# Fitting a nanobody to a greasy patch ringed by charge

The difficulty of this site is that it asks for two kinds of chemistry at once. Its middle is nonpolar, with an exposed tryptophan, a leucine and a methionine that would rather be buried than face water. Around them sit charged side chains, acidic and basic ones close together. A binder has to cover the first without leaving the second unpaired.

The target is the DUF7124 domain-containing protein from *Halococcus salifodinae*, and the binder is a nanobody. All structures and outcomes described here were computed; nothing was measured in a laboratory.

Target sequence: MTLAVDLAALHRLQNPRAVVVDTRQWAQHVGIVAKDSDAAVGFTTRHVIRRDFPRNSCDRKTALKNAHSRFKTDRHVYVGVEDSRILAEGSEWEFLYVETAAEMAGWLLGDDTCDDRTLRARLRKLF

Starting nanobody: QVQLQESGGGLVQPGGSLRLSCAASGTTSRLNFMGWYRQAPGKERELVASIFTARGIRYAESVEGRFTISRDNVKNTLYLQMNSLKPEDTAMYYCRDFLTKSWGQGTQVTVSS

In silico complex, binder last:
């Protein structure tokens, strides 16, 4: 299968490099798509993440369309957040919320609550 | 659209075994991105086992080593082999397709002496 992960979805995960390495155990092609292509380059460089697509700076819808044309696998899955879902509608991409993917795969979500344990964890992680 | 029907539940003694089946009808057929959940009385549903592909298998810590998820793509059926059953495993068991967010109707597993 071909897997696209939205950069916003990666930001919600505690260990994004480990997550991408894990996905390569079961996906033949792994890409990272973002509203801001420069942010994706910076993130993947900082976290030492290799991605298979996009090849060029482009919007997310174009990246998904081009990847579907390039990678003829049996399934195309897009992991994203709420504002990502519309990009998969009417396309060959099957959409999966990052929270659901994390539940399935045992990936740890980042700190996004205000409780005392969560606040201390966030302070240690340099949000 | 996927429709899911669980079967194979029942009453067993502690240490016993059951095999749950989830018959999938509809289109997706590869039985990828599926899982088994359980819900004990007064508790929330919890993920027990999930399968992305043949190599993408995960288990809850409480069942690891005792439960095995598997699939038969010819029969379009997802399985949960449950061994060394404990009273704590008593619950309604559901299969789920994560991509369509479909649930089955559930099958009851009761472990008591």
């Amino acid at each position: 299968m071909t897997l696209a992960v939205d950069l916003a979805a990666l930001h919600r995960l505690q260990n994004p490099r480990a997550v991408v390495v894990d996905t390569r155990q079961w996906a033949q092609h792994v890409g990272i798509v973002a509203k801001d292509s420069d942010a994706a380059v910076g993130f993947t460089t900082r976290h030492v993440i290799r991605r298979d697509f996009p090849r060029n700076s482009c919007d997310r819808k174009t990246a998904l369309k081009n990847a579907h044309s390039r990678f003829k696998t049996d399934r195309h899955v897009y992991v994203g957040v709420e504002d990502s879902r519309i990009l998969a509608e009417g396309s060959e991409w099957e959409f999966l919320y990052v929270e659901t993917a994390a539940e399935m795969a045992g990936w740890l979500l980042g700190d996004d609550t205000c409780d005392d344990r969560t606040l201390r964890a966030r302070l240690r992680k340099l949000f | 659209q996927v429709q899911l029907q669980e079967s194979g539940g029942g009453l067993v003694q502690p240490g016993g075994s059951l095999r749950l089946s989830c018959a999938a009808s509809g289109t997706t057929s590869r039985l990828n991105f599926m899982g088994w959940y359980r819900q004990a009385p007064g508790k929330e549903r919890e993920l027990v086992a999930s399968i992305f592909t043949a190599r993408g298998i995960r288990y809850a810590e409480s069942v690891e080593g005792r439960f095995t998820i598997s699939r038969d793509n010819v029969k379009n059926t997802l399985y949960l082999q449950m061994n060394s059953l404990k009273p704590e495993d008593t619950a309604m068991y559901y299969c789920r397709d994560f991509l369509t967010k479909s649930w089955g109707q559930g099958t009851q597993v009761t472990v008591s002496s």

Residues are numbered sequentially along each chain shown. On the target, the nonpolar middle includes Trp26, Leu96 and Met104. The acids are Asp22, Glu94 and Glu103, and the bases include Arg75, Arg122, Arg124 and Lys125.

## CDR1 and CDR2 at the charged rim

The first mutation was Asn32→Asp, in the binder's CDR1. The starting nanobody had no reliable modelled placement on the target, so the contacts of Asn32 cannot be described. The mutation was predicted to be strongly stabilizing for binding, and it became the best design so far. In the new model, Asp32 formed a salt bridge with the target's Arg75. A negative charge facing a positive one probably suits this spot better than a neutral amide.

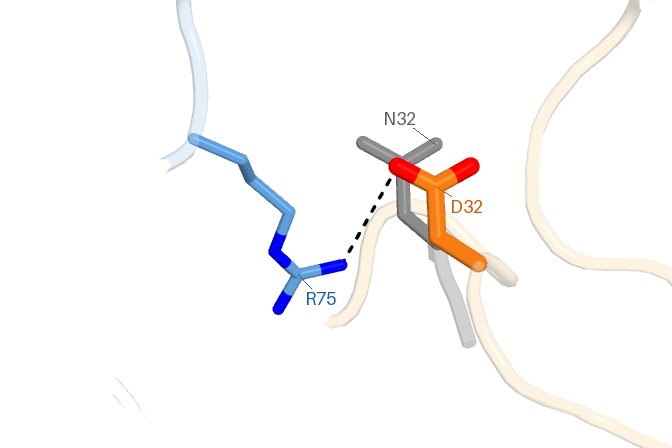
Close-up of Asn32→Asp with the target's Arg75; the old side chain is gray, the new one orange and the target's residues blue. Each close-up shows one of several predicted models, with close polar atoms joined by dashes; a bond that most other predictions lack is treated as absent in the text.

The second design added Tyr59→Asp in CDR2, where Tyr59 had made no lasting contact with the target. The thing to know about Tyr59→Asp is that it was predicted to strengthen the interaction, and it was carried forward. Asp59 made no lasting contact either, so the contacts do not explain the gain. An acid near the target's basic Arg122, Arg124 and Lys125 may simply be favorable.

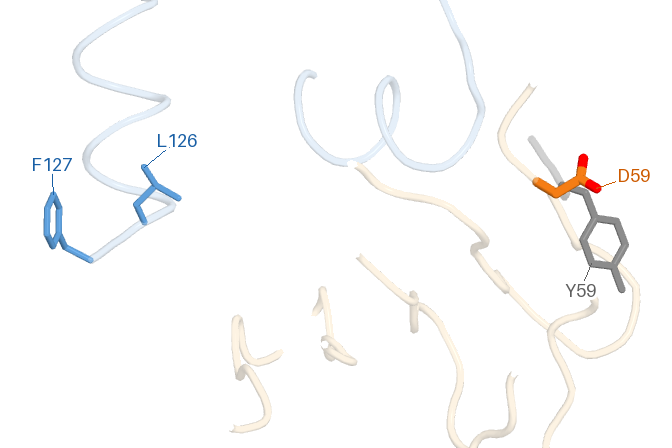
Close-up of Tyr59→Asp, with the target's Leu126 and Phe127.

Next came Gly56→Asn, also in CDR2. Gly56 only grazed the target's Trp26. Upon this mutation, the complex was predicted to form far less readily, and the best design so far was kept. Asn56 lightly touched Trp26, Met104 and Ala105, but elsewhere the binder's Phe33 came away from Trp26 and its Arg58 lost a salt bridge with the target's Asp22. A polar side chain probably fits poorly where glycine had none.

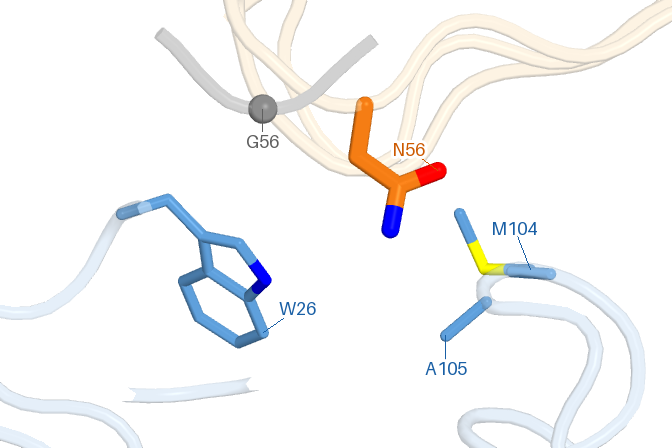
Close-up of Gly56→Asn with the target's Trp26, Met104 and Ala105.

One design then combined three mutations: Asp32→Asn, Met34→Gly and Thr53→Ser. Asp32 held its salt bridge with Arg75, Met34 in CDR1 brushed Met104, and Thr53 in CDR2 lay against the target's Met1. Together they were predicted to be strongly destabilizing for binding, and none was kept. The modelled pose shifted. Asn32 still lay against Arg75 but now hydrogen-bonded to the target's Glu94, Gly34 touched nothing lasting, and Ser53 made only slight contact with Met1 and Trp26. Losing the charge pair with Arg75 may have contributed, but the three effects cannot be separated.

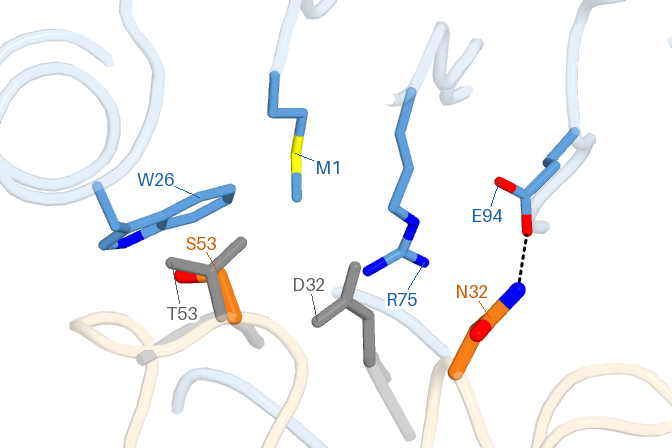
Close-up of Asp32→Asn and Thr53→Ser with the target's Met1, Trp26, Arg75 and Glu94.

## Aromatic and basic side chains around Trp26

Phe52→Tyr changed a CDR2 residue that lay against the target's Trp26, Met104 and Ala105. The thing to know about Phe52→Tyr is that it was predicted to weaken the interaction greatly, so Phe52 stayed. Tyr52 kept all three contacts, yet Phe33 lost Trp26 and Arg58 lost its salt bridge with Asp22. The likely cost is a polar hydroxyl placed in nonpolar surroundings.

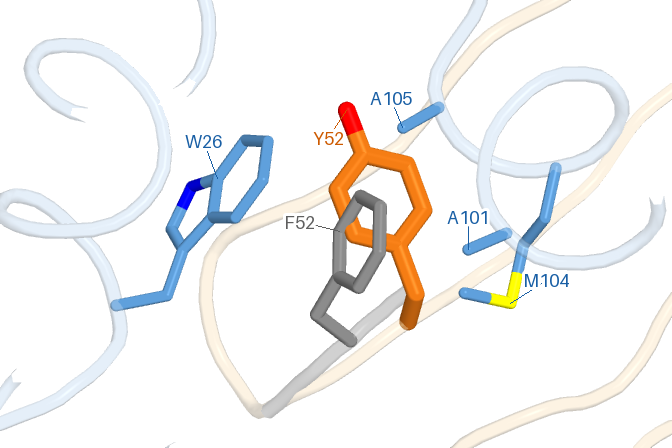
Close-up of Phe52→Tyr with the target's Trp26, Ala101, Met104 and Ala105.

Phe33→Tyr made the same chemical change in CDR1. Phe33 was nestled among the target's Met1, Trp26, Val77, Leu96 and Met104. Upon this mutation, the complex was predicted to form far less readily, and it was dropped. The pose shifted, and Tyr33 gained a hydrogen bond to Glu94 while keeping only Leu96 and Met104 from its earlier neighbors. One new polar contact probably did not repay the lost nonpolar ones.

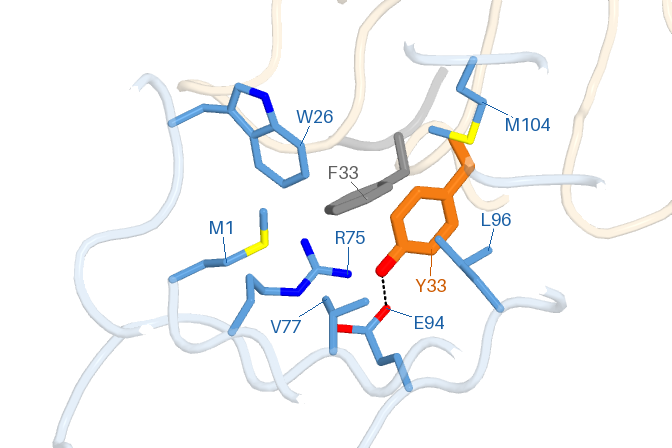
Close-up of Phe33→Tyr with the target's Met1, Trp26, Arg75, Val77, Glu94, Leu96 and Met104.

Arg58→Lys exchanged one positive residue in CDR2 for another. Arg58 had paired with the target's Asp22 and lain against Ala105. The change was predicted to be strongly destabilizing for binding, and Arg58 was retained. Lys58 kept the salt bridge but lost the contact with Ala105, and the pose moved. Charge alone therefore seems not to be enough here; arginine's larger, flatter end group may matter too.

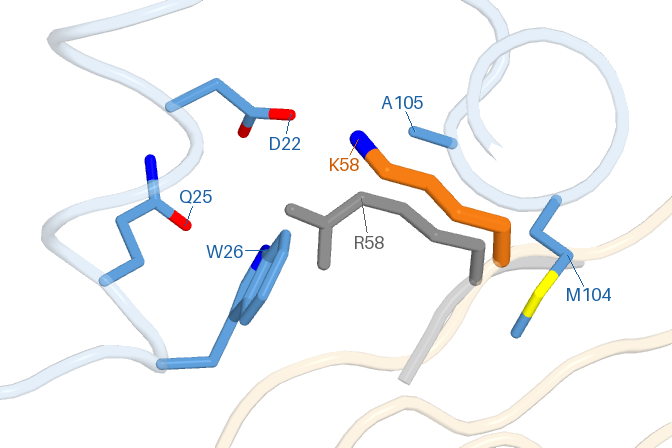
Close-up of Arg58→Lys with the target's Asp22, Gln25, Trp26, Met104 and Ala105.

Phe33→Val returned to the CDR1 phenylalanine and its five target neighbors, this time with a smaller, nonpolar side chain. The thing to know about Phe33→Val is that it was predicted to weaken the interaction greatly, and the best design so far did not change. Val33 reached only Met104. Valine is probably too small to cover the surface that phenylalanine filled.

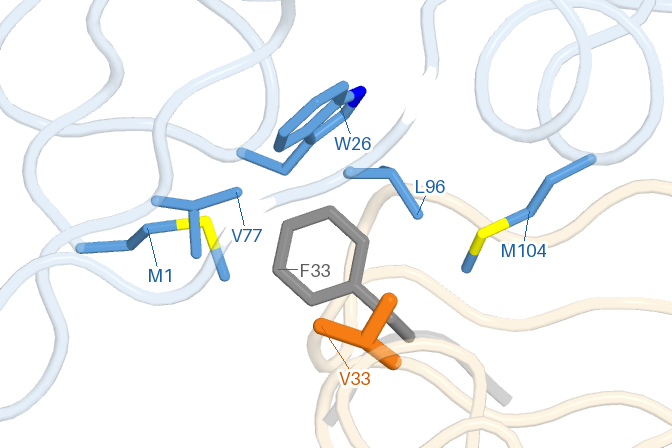
Close-up of Phe33→Val with the target's Met1, Trp26, Val77, Leu96 and Met104.

## The partner of Arg75 and the CDR2 glycine

Asp32→Gln tested the CDR1 acid that paired with, and lay against, the target's Arg75. Upon this mutation, the complex was predicted to form far less readily, and Asp32 remained. The model no longer gave a dependable placement, so no new contacts can be read from it. Glutamine is polar but uncharged, which likely leaves Arg75 without its ionic partner.

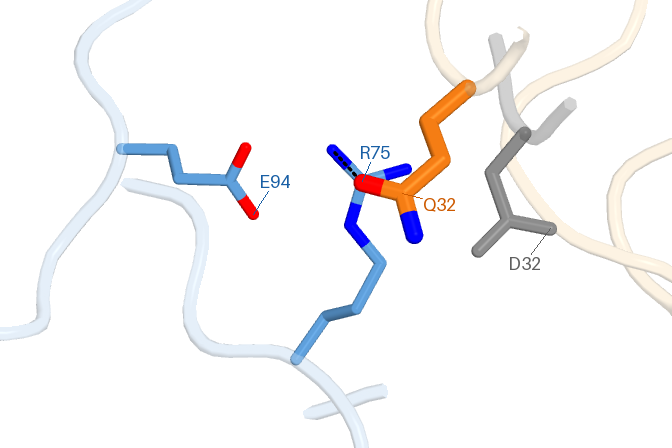
Close-up of Asp32→Gln with the target's Arg75 and Glu94.

Asp32→Glu kept the negative charge at the same position and lengthened the side chain. It was predicted to be destabilizing for binding, though less severely than the glutamine version, and was not adopted. Glu32 still formed the salt bridge with Arg75 but no longer lay snugly against it. The shorter acid probably fits this space better.

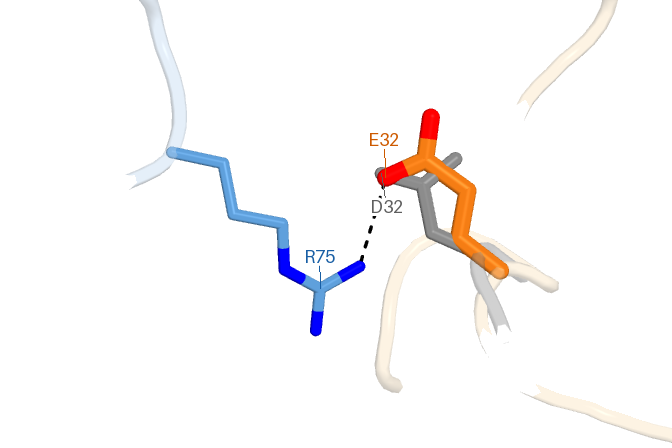
Close-up of Asp32→Glu with the target's Arg75.

Gly56→Ser placed a small polar side chain at the CDR2 glycine that grazed Trp26. The thing to know about Gly56→Ser is that it was predicted to weaken the interaction greatly, so the glycine stayed. Ser56 settled more firmly against Trp26, but the binder's Tyr37 lost contact with Glu103 and Thr53 lost Met1. As with asparagine, even a modest side chain here may disturb the fit around it.

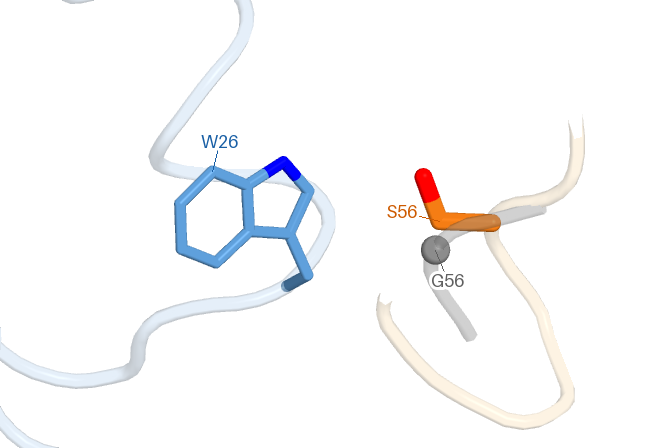
Close-up of Gly56→Ser with the target's Trp26.

## CDR2 and CDR3 across the nonpolar middle

The next design carried three mutations: Phe52→Ile and Thr53→Ser in CDR2, and Lys101→Arg in CDR3. Phe52 lay against Trp26, Met104 and Ala105, Thr53 against Met1, and Lys101 against the target's Tyr97. Upon these changes, the complex was predicted to form more readily, and all three were carried forward. Ile52 kept Trp26 and Met104, Ser53 touched Met1 and Trp26 only slightly, and Arg101 reached Thr100 as well as Tyr97. The backbone of the binder's Ser29 also gained a hydrogen bond to Arg75, while Phe33 lost Trp26. The gain belongs to the set, since no design separated its members.

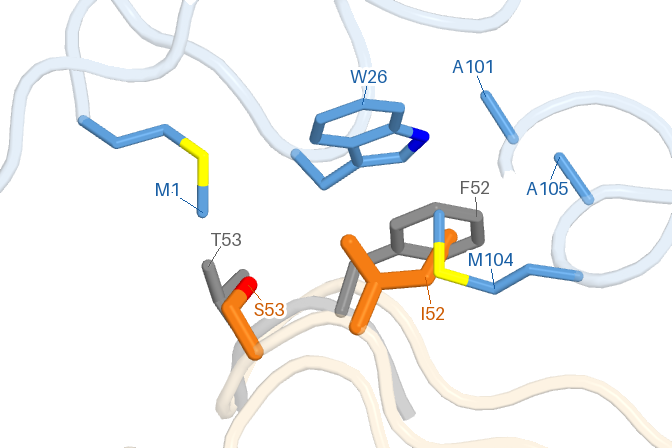
Close-up of Phe52→Ile and Thr53→Ser with the target's Met1, Trp26, Ala101, Met104 and Ala105.

Ile52→Pro then altered the new isoleucine, which rested on Trp26 and Met104. It was predicted to be strongly destabilizing for binding, and Ile52 was kept. Pro52 touched the same two residues, but the pose shifted, and the binder lost the Ser29 hydrogen bond, the contact of Arg55 with Trp26 and the Arg58 salt bridge with Asp22. Proline's rigid ring probably constrains the loop unfavorably.

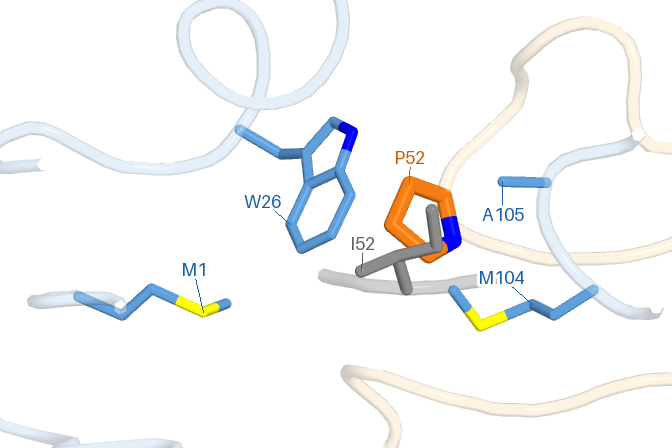
Close-up of Ile52→Pro with the target's Met1, Trp26, Met104 and Ala105.

Ser29→Tyr changed the CDR1 residue whose backbone hydrogen-bonded to Arg75. The thing to know about Ser29→Tyr is that it was predicted to strengthen the interaction, and it joined the best design so far. Tyr29 itself made no lasting contact with the target. Elsewhere, Phe33 regained Trp26, the binder's Leu47 met the target's Leu123, and Ile57 formed a backbone hydrogen bond with Leu126. Why tyrosine would bring these about is not clear from the contacts.

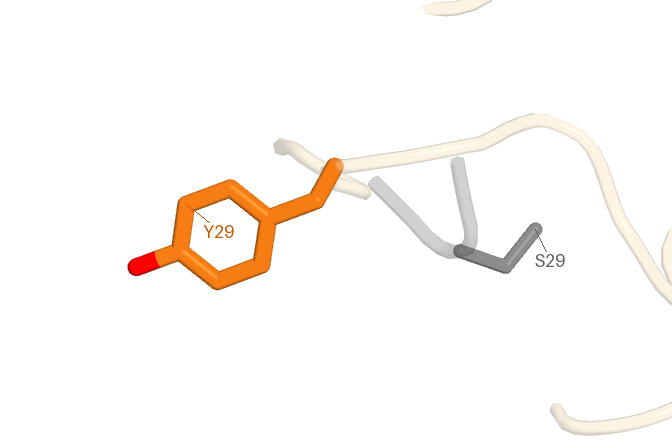
Close-up of Ser29→Tyr, with the old binder laid onto the new pose and no target residue close enough to be drawn.

Phe98→Ile changed a CDR3 residue lying against the target's Thr100 and Met104. Upon this mutation, the complex was predicted to form far less readily, and Phe98 stayed. Ile98 kept Met104 but lost Thr100. The pose shifted too, and the recent contacts of Leu47 with Leu123 and Ile57 with Leu126 disappeared. Isoleucine, smaller and not aromatic, probably covers too little here.

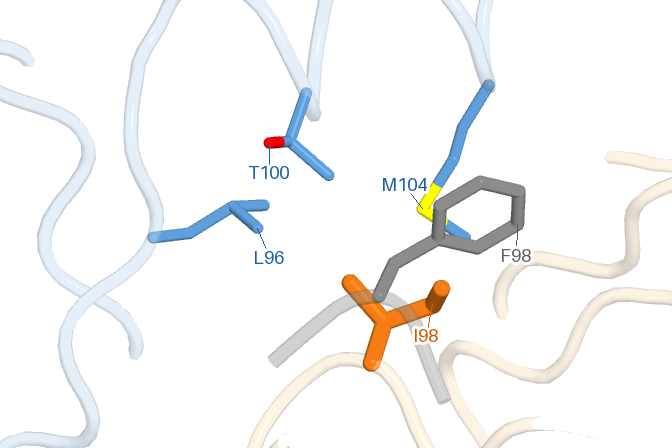
Close-up of Phe98→Ile with the target's Leu96, Thr100 and Met104.

## CDR2 beside the target's last residues

Another triple design combined Ser53→Glu, Arg58→Glu and Arg101→Phe. Ser53 grazed Met1 and Trp26, and Arg101 lay against Tyr97. Arg58 paired with Asp22, hydrogen-bonded to the backbone of Ala105 and lay against Ala105, Leu123 and Lys125, despite the like charge of that lysine. The set was predicted to be strongly destabilizing for binding and was rejected. No dependable placement remained to show new contacts. Reversing the charge opposite Asp22 would be expected to cause repulsion, but the share of each mutation is unknown.

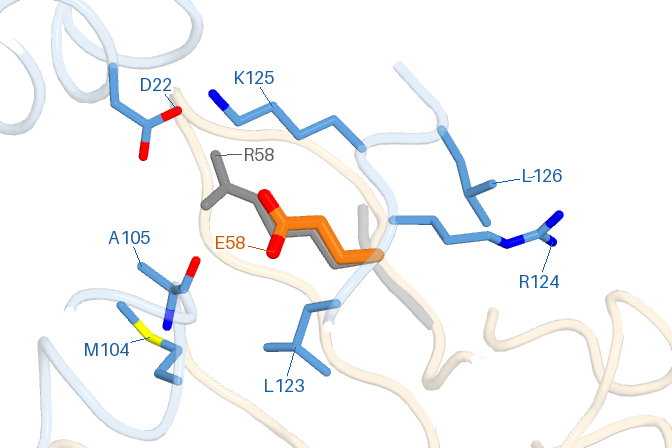
Close-up of Arg58→Glu, laid onto the earlier design's pose, with the target's Asp22, Met104, Ala105, Leu123, Arg124, Lys125 and Leu126.

Ile57→Thr changed a CDR2 residue that lay against the target's Leu126 and Phe127 and shared a backbone hydrogen bond with Leu126. The thing to know about Ile57→Thr is that it was predicted to weaken the interaction greatly, and Ile57 was kept. Thr57 held none of those contacts, and Arg58 also lost its salt bridge with Asp22. A smaller, more polar side chain probably suits this nonpolar end of the target less well.

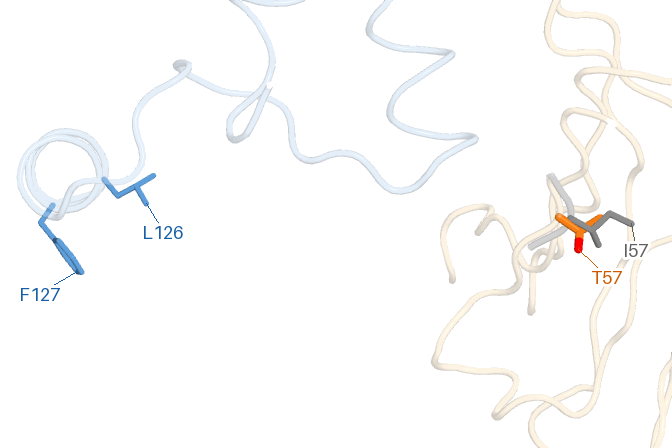
Close-up of Ile57→Thr with the target's Leu126 and Phe127.

## The final interface and what this target wants

The best design overall was therefore the one completed by Ser29→Tyr. It also carries Asn32→Asp, Tyr59→Asp, Phe52→Ile, Thr53→Ser and Lys101→Arg, and it is predicted to bind far better than the starting nanobody.

Final nanobody: QVQLQESGGGLVQPGGSLRLSCAASGTTYRLDFMGWYRQAPGKERELVASIISARGIRDAESVEGRFTISRDNVKNTLYLQMNSLKPEDTAMYYCRDFLTRSWGQGTQVTVSS

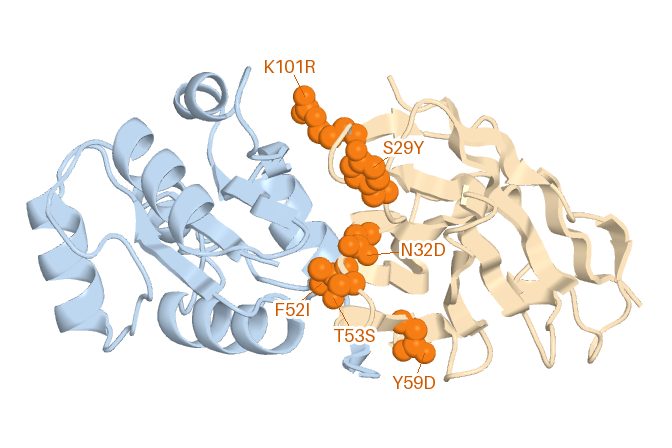
The whole final complex, with the target pale blue, the binder pale orange and the side chains that differ from the start shown as orange spheres.

For the nonpolar middle, the predictions favor a large, purely nonpolar aromatic at binder position 33, where both tyrosine and valine fell far short, and phenylalanine rather than isoleucine at 98. Position 52 favors a nonpolar side chain without proline's constraint. Isoleucine served there, though it arrived with two other mutations, so its advantage over phenylalanine is unproven. Position 57 favors isoleucine over threonine beside the target's Leu126 and Phe127.

At the rim, the predictions favor aspartate at position 32 to pair with Arg75: glutamate was worse, and the uncharged replacements did poorly, although asparagine was tested there only alongside other changes. Position 58 favors arginine near Asp22, since lysine kept the charge pair and still lost much predicted binding. Aspartate at 59 is favored over tyrosine, and in the final model it does form a salt bridge with the target's Arg124.

Position 56 is best left as glycine, since both polar replacements were predicted to be costly. Tyrosine at 29 helped in the model without touching the target, so it offers a weaker rule to carry elsewhere. The separate effects of positions 34, 53 and 101 remain unresolved. Overall, the predictions favor filling the nonpolar middle with nonpolar side chains, matching each charge at the rim with its opposite, and avoiding stray polar groups or added bulk where the fit is already close.